# Mutations in a nanobody designed against flavin reductase

The target was flavin reductase from Micromonosporaceae.

Target sequence: MPVFPTVAHQPKGNAAVSMHVPVHPVWTCAACGRPWPCPSRQRQLLAEYTDARVSLLVFLSACFVQACADFGTTPAGVLYRRFLAWPHEMPIDPDR

Starting nanobody, numbered sequentially along the chain: EVQLVESGGGLVQAGGSLRLSCVASGIGANVDHMAWYRQPPGNERDWVATINPDRIFYADSVKGRFTVSRDNAKNTLYLQMNSLEPEDTATYYCWDARKYIWGQGTLVTVSS

Structure prediction before any mutation:
């Protein structure tokens, strides 16, 4: 049986320099502190989902639904622009 | 409802220092998850710093010169700006990341 290197203990610090994951429930980036998805994560997602825009939007829609729950009373249009509108336009609110 | 009001902006010479304040008021107000942004004249709003309960993050352009702090008893967020440069001229805003609320802004002008 292969001994799993501790994937959860793999130097996430080295990968965390590139690991731009959201901190819930406030959705700030764990690596850079900017609102998630931060510019670095946006570039990563576009590269990862090259020629797979529908798959990207499905992923981001799941994030959007969770963010709507996490933020509560924030207008859904604000969250839509932050989470779903950026793949075909520049980020608007937190990164502008 | 929560409101954020920035203050402390003004005119300062290059190399100088300035401390900005952001007071959160209203039912449920706190400064647990806050950020500073700035908007240089004629430009888009730029992220400056974020403060969470456990960590503080800074944009590379201000790291080492700016310090964020808070006073939870007063629901007040601070931005200490040292070694100011003309490029730091902007309207500075605080932002509540949890409640998604912006302050009205305070103007900082750094002259040569």
């Amino acid at each position: 049986m292969p001994v799993f290197p501790t994937v959860a203990h793999q130097p996430k610090g080295n990968a965390a320099v590139s690991m731009h994951v959201p901190v819930h429930p406030v959705w700030t980036c764990a690596a850079c502190g900017r609102p998630w998805p931060c510019p670095s994560r946006q570039r990563q997602l576009l590269a990862e989902y090259t020629d797979a825009r529908v798959s990207l939007l499905v992923f981001l829609s799941a994030c959007f639904v969770q963010a709507c729950a996490d933020f509560g009373t924030t207008p859904a249009g604000v969250l839509y622009r932050r989470f779903l509108a950026w793949p075909h336009e520049m980020p608007i609110d937190p990164d502008r | 409802e929560v409101q954020l009001v920035e203050s402390g902006g003004g005119l300062v010479q290059a190399g100088g220092s300035l401390r900005l304040s952001c007071v959160a008021s209203g039912i449920g107000a706190n400064v647990d998850h806050m950020a500073w942004y700035r908007q240089p004249p004629g430009n888009e709003r730029d992220w400056v710093a974020t403060i969470n309960p456990d960590r503080i993050f800074y944009a590379d352009s201000v790291k080492g010169r700016f310090t964020v702090s808070r006073d939870n008893a007063k629901n007040t967020l601070y931005l200490q700006m040292n070694s100011l440069e003309p490029e730091d001229t902007a309207t500075y805003y605080c932002w509540d990341a949890r409640k998604y609320i912006w302050g009205q802004g305070t103007l900082v002008t750094v002259s040569s």

All structures and effects were computed, not measured, with each effect obtained by comparing the scores of predicted interfaces.

## Position 57 in CDR2

The first mutant, F57E, was far inferior by the score to the starting design, which served as the initial reference. Nanobody Phe57 had rested against Ala31, Cys32 and Gly33 in a target loop, and with glutamate the model could not place the nanobody reliably. These small, uncharged residues offer little to compensate a carboxylate for leaving water, which may explain the loss.

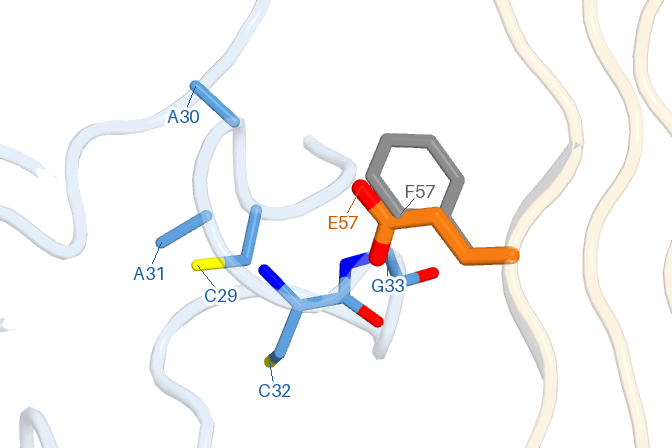
F57E overlaid on the reference pose near target Cys29 to Gly33, with the old side chain in gray, the new one in orange and target residues in blue. In every panel, a dashed line is a polar contact in that particular model; the text counts only contacts that most of the models share.

F57A also proved far inferior. Alanine added no charge, yet the predicted complex was again uncertain. A methyl group cannot cover target Ala31 to Gly33 as a phenyl ring does, so the loss of the ring itself probably mattered.

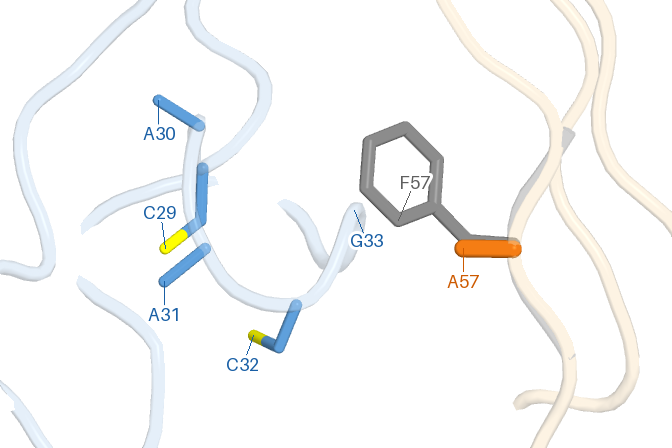
F57A overlaid on the reference pose, with target residues Cys29 to Gly33.

## Positions 100 and 97 in CDR3

By the score, Y100W was far inferior to the reference. Nanobody Tyr100 had packed against target Phe71, Thr74, Val78, Leu79 and Arg82, and had hydrogen bonded to Arg82. The mutant yielded no dependable binding mode. Tryptophan lacks the tyrosine hydroxyl, and its wider ring may not fit this largely helical, hydrophobic site.

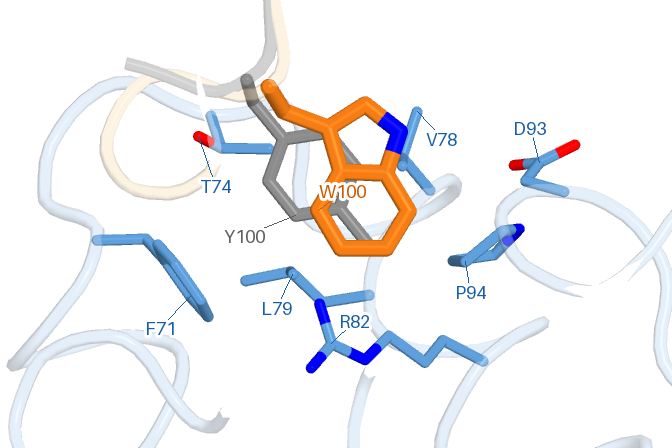
Y100W overlaid on the reference pose, with target residues including Phe71, Thr74, Val78, Leu79 and Arg82.

The A97Q mutant was superior and became the reference. Nanobody Ala97 had only grazed target Val26, Thr28 and Phe71, whereas the longer glutamine formed a hydrogen bond to Thr28. Asn52 in CDR2 gained a hydrogen bond to the same threonine. The improvement plausibly came from engaging this polar target residue from two nanobody loops.

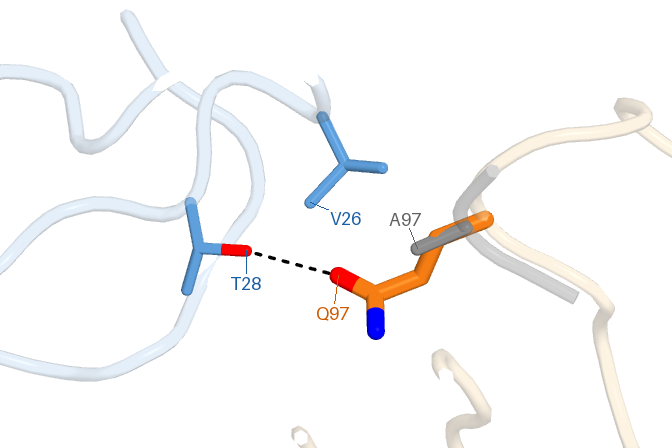
A97Q beside target Val26 and Thr28.

## CDR2 and the target loop from Thr28 to Gly33

R55W, made on the reference that now carried Gln97, scored as far inferior. Nanobody Arg55 had formed a hydrogen bond with the backbone of target Ala30, and no trustworthy complex emerged once it was replaced. A long, flexible arginine can bring a donor to a backbone carbonyl, and the rigid indole probably could not reproduce that geometry.

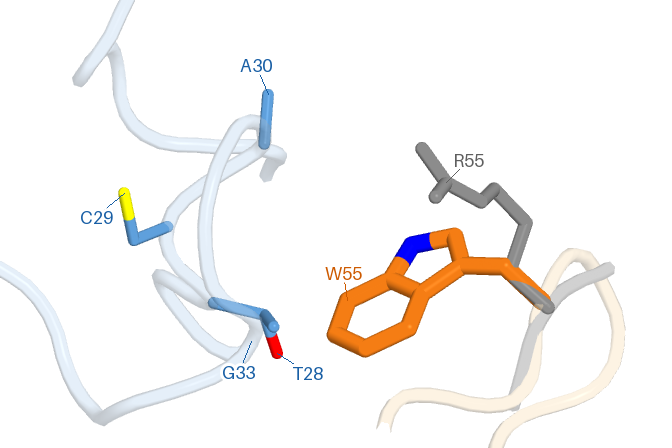
R55W overlaid on the reference pose, with target Thr28, Cys29, Ala30 and Gly33.

N52Y was likewise far inferior by the score. It replaced the nanobody asparagine that bonded to target Thr28, and left the docking uncertain. Although tyrosine can form hydrogen bonds, its ring may be too large for the space beside the threonine.

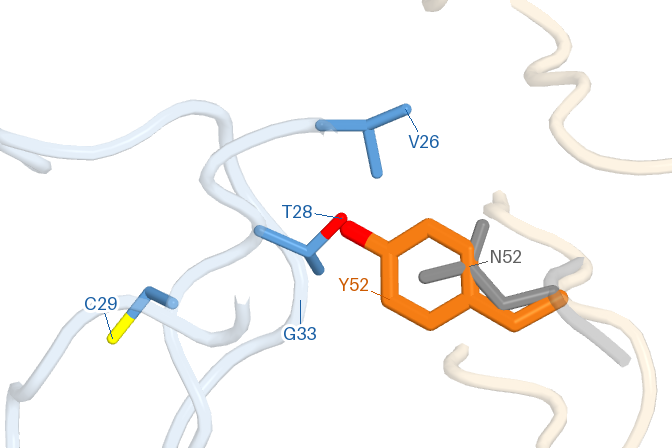
N52Y overlaid on the reference pose, with target Val26, Thr28, Cys29 and Gly33.

The score placed F57Q as far inferior to the reference. In this background, nanobody Phe57 lay against target Cys32 and Gly33, and the glutamine mutant could not be positioned with confidence. Glutamine resembles glutamate without the charge, so the result supported a need for a broad packing surface.

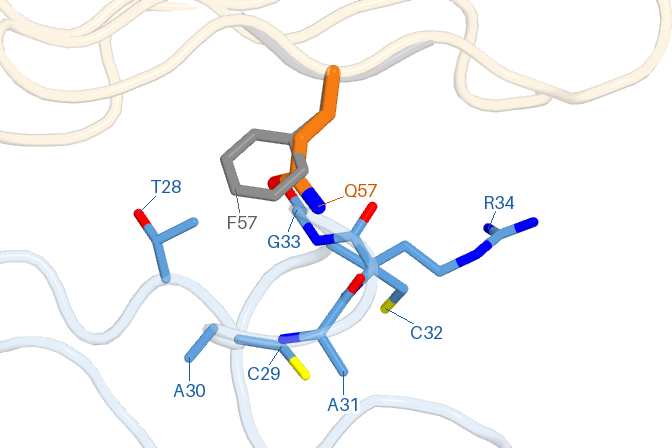
F57Q overlaid on the reference pose, with target residues Thr28 to Arg34.

F57N was far inferior as well, and its predicted arrangement was unreliable. The shorter amide has even less surface than glutamine to lay over target Cys32 and Gly33. Its capacity for hydrogen bonding apparently did not compensate for the missing ring.

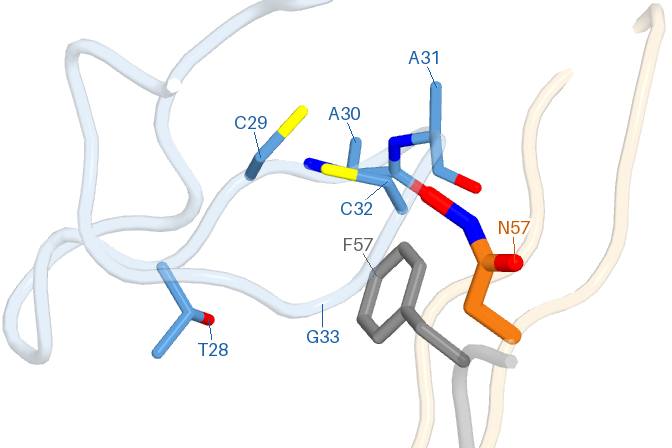
F57N with target residues Thr28 to Gly33.

## Positions 99 and 98 in CDR3

The K99V mutant was far inferior by the score. Nanobody Lys99 had made only marginal contact with target Thr74, yet the model found no convincing placement with valine. The contacts did not explain this result. One possibility was that a β-branched residue altered the CDR3 backbone between Arg98 and Tyr100, both of which met the target.

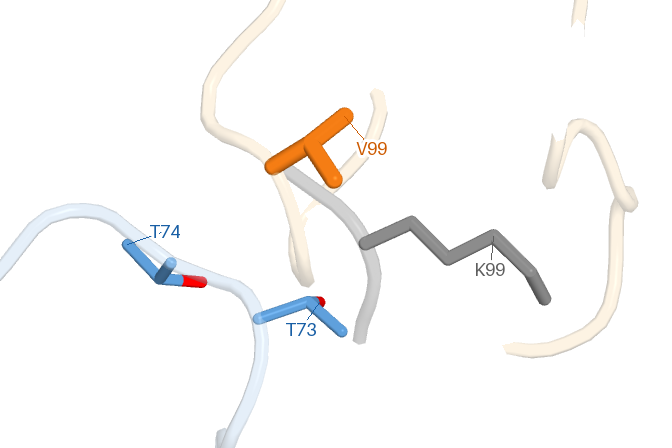
K99V near target Thr73 and Thr74.

R98N also came out far inferior. In the reference, nanobody Arg98 packed against target Pro25 and Val26, while the mutant had no well-defined pose. The aliphatic stem of arginine can serve as a hydrophobic surface, and asparagine probably lacked the reach to replace it.

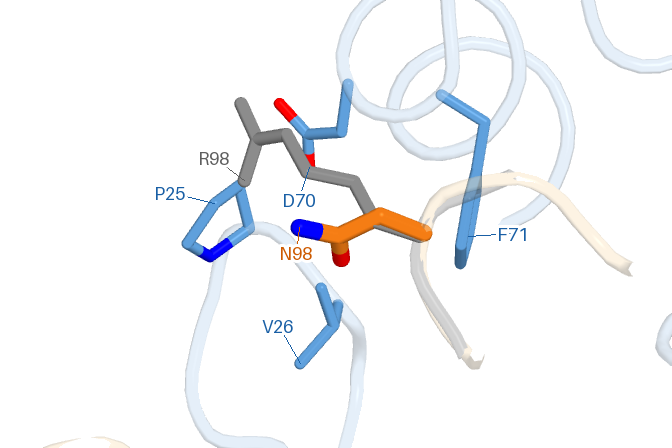
R98N overlaid on the reference pose, with target Pro25, Val26, Asp70 and Phe71.

## Positions 50, 52 and 57 in CDR2

By the score, T50L was far inferior. Nanobody Thr50 had hydrogen bonded to the backbone of target Gly33, and with leucine the complex was not predicted reliably. Leucine has no polar side-chain group and is larger, so it may have both removed the bond and crowded a close approach to the glycine.

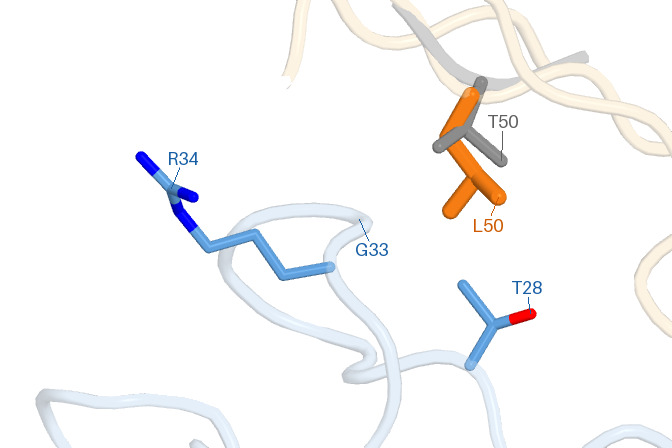
T50L overlaid on the reference pose, with target Thr28, Gly33 and Arg34.

N52I was about equivalent to the reference by the score and was not carried forward. Isoleucine packed against target Thr28 in place of the asparagine's hydrogen bond. Elsewhere in the nanobody, framework Trp47 gained contact with target Cys32, and Phe57 with target Thr28 and Ala30. The added packing appeared to offset the lost bond, suggesting that a compact side chain at position 52 need not be polar.

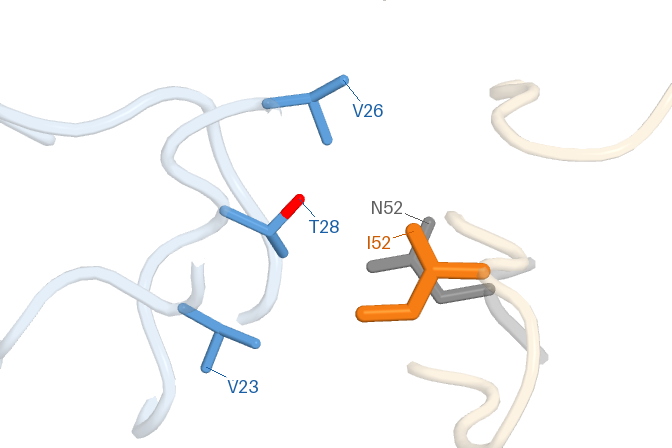
N52I with target Val23, Val26 and Thr28.

The F57H mutant scored as far inferior. Histidine kept a flat aromatic ring at the position facing target Cys32 and Gly33, but no credible binding mode was obtained. Imidazole is smaller and more polar than a phenyl ring, so aromatic character alone seemed insufficient.

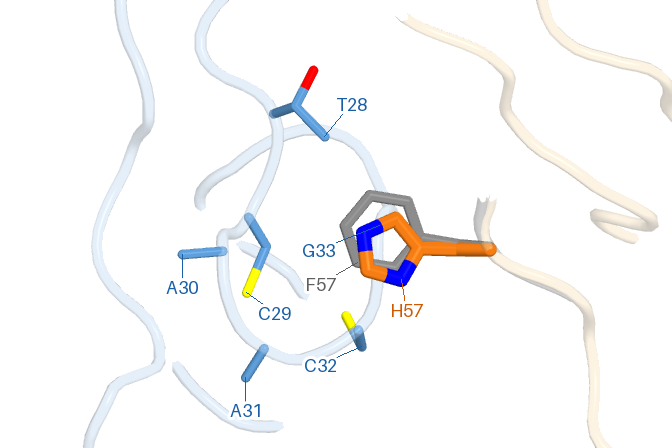
F57H overlaid on the reference pose, with target residues Thr28 to Gly33.

N52R was far inferior to the reference. The asparagine that bonded to target Thr28 gave way to a long, charged side chain, and the nanobody's position became uncertain. With tyrosine also unfavorable and isoleucine tolerated, size seemed the simplest explanation at position 52, although charge may have contributed here.

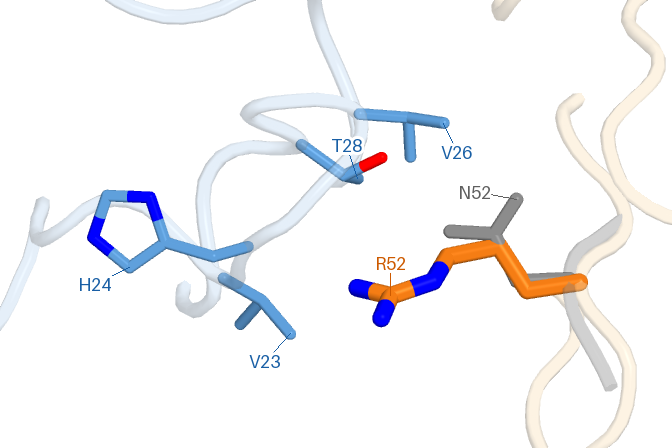
N52R overlaid on the reference pose, with target Val23, His24, Val26 and Thr28.

F57W was superior by the score and became the reference, with Gln97 retained. Where nanobody Phe57 had covered target Cys32 and Gly33, tryptophan also reached Thr28 and Ala30 and hydrogen bonded to the Ala30 backbone. Nanobody Trp47 gained contact with target Cys32, and the backbone of nanobody Arg98 gained a hydrogen bond to target Thr74. The indole probably suited this loop because it combines a broad hydrophobic face with an NH donor. None of the other replacements at position 57 had offered such a face.

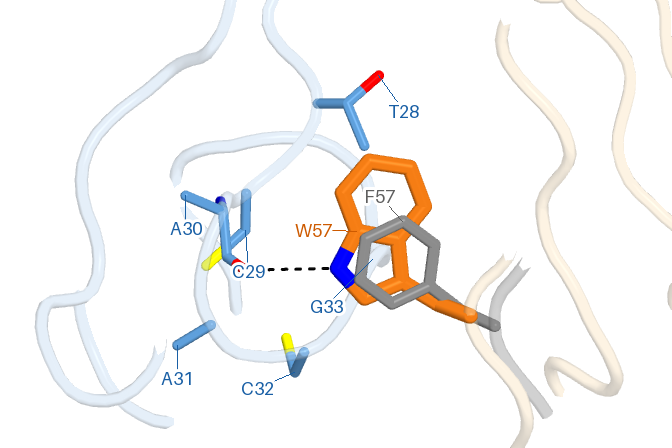
F57W with target residues Thr28 to Gly33.

## CDR3 and the target surface from Asp70 to Arg82

Compared with the reference carrying F57W/A97Q, R98W was far inferior. Nanobody Arg98 had packed against target Pro25 and Val26 and now also hydrogen bonded to the backbone of Asp70. Tryptophan kept that packing and the bond from its own backbone to target Thr74, and added packing against Asp70 and Phe71, but lost the hydrogen bond to Asp70. Wider contact therefore did not improve the score. Together with R98N, this suggested that the site favored the combination of length, flexibility and a positively charged donor tip found in arginine.

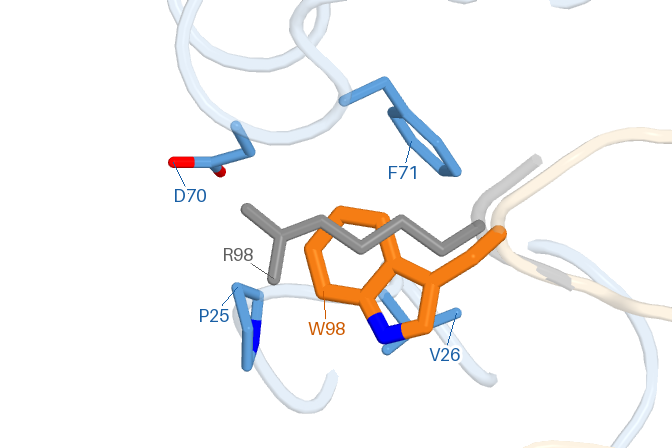
R98W with target Pro25, Val26, Asp70 and Phe71.

The Y100F mutant was inferior by the score. Phenylalanine preserved the packing against target Phe71, Thr74, Val78 and Leu79, but the hydrogen bond to target Arg82 disappeared. Because the two side chains differ only by a hydroxyl, that bond was the likely source of the difference. The penalty was milder than that of Y100W in the starting design, consistent with a site that fits a six-membered ring.

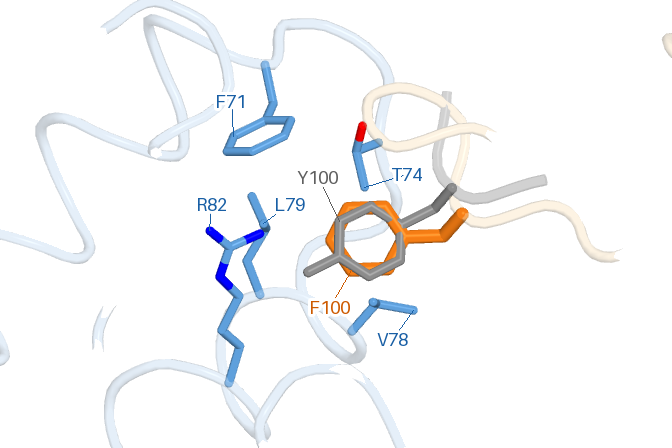
Y100F with target Phe71, Thr74, Val78, Leu79 and Arg82.

## Position 50 in CDR2

T50Q was far inferior to the reference. Nanobody Thr50 had retained its hydrogen bond to the backbone of target Gly33, and the glutamine mutant could not be docked with any certainty. Unlike leucine, glutamine can donate and accept hydrogen bonds, so polarity alone was not enough. Both replacements were longer than threonine, which pointed to limited room at this position.

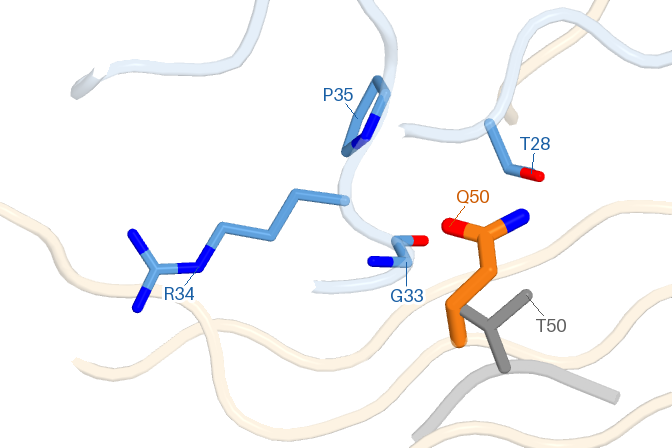
T50Q with target Thr28, Gly33, Arg34 and Pro35.

## The interface as a whole

The best design carried F57W/A97Q. It was far superior to the starting nanobody by the score, and its interface was predicted with confidence.

Sequence of the best design: EVQLVESGGGLVQAGGSLRLSCVASGIGANVDHMAWYRQPPGNERDWVATINPDRIWYADSVKGRFTVSRDNAKNTLYLQMNSLEPEDTATYYCWDQRKYIWGQGTLVTVSS

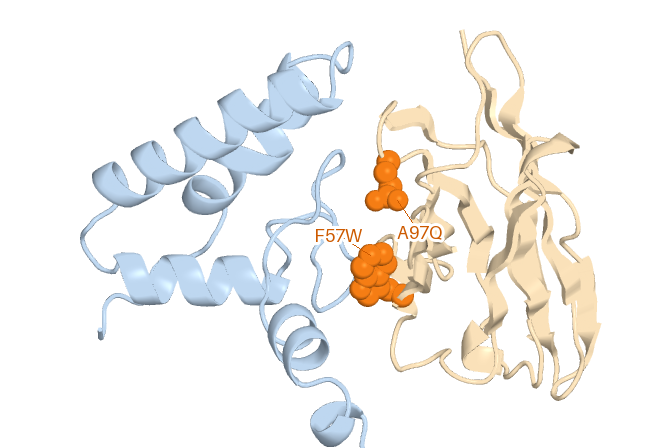
The whole final complex, with the target in pale blue, the nanobody in pale orange and the side chains changed by F57W/A97Q as orange spheres.

The predictions favored a binder that engaged two parts of the target. On the loop from Pro25 to Pro35, they favored a large aromatic side chain at nanobody position 57, with tryptophan the best of those tried, and glutamine over alanine at position 97 to reach target Thr28. They also favored the short, polar Thr50 against the target Gly33 backbone, Arg55 against the Ala30 backbone, and a compact residue, asparagine or isoleucine, at position 52. Nanobody His33, Trp47 and Trp95 added packing along this loop but were not varied.

On the target surface from Asp70 to Arg82, the predictions favored nanobody Tyr100, whose ring met the hydrophobic patch while its hydroxyl reached Arg82. They also favored nanobody Arg98, which linked the two parts by packing against target Pro25 and Val26 while bonding to Asp70 and Thr74.

The predictions disfavored smaller or more polar residues at position 57, longer side chains at 50, bulky ones at 52, tryptophan at 55, 98 or 100, asparagine at 98 and loss of the hydroxyl at 100. Valine at position 99 was also unfavorable, although the original lysine had made little contact. Added size was favored where it brought a new hydrogen bond to the target loop without giving up one at the mutated position.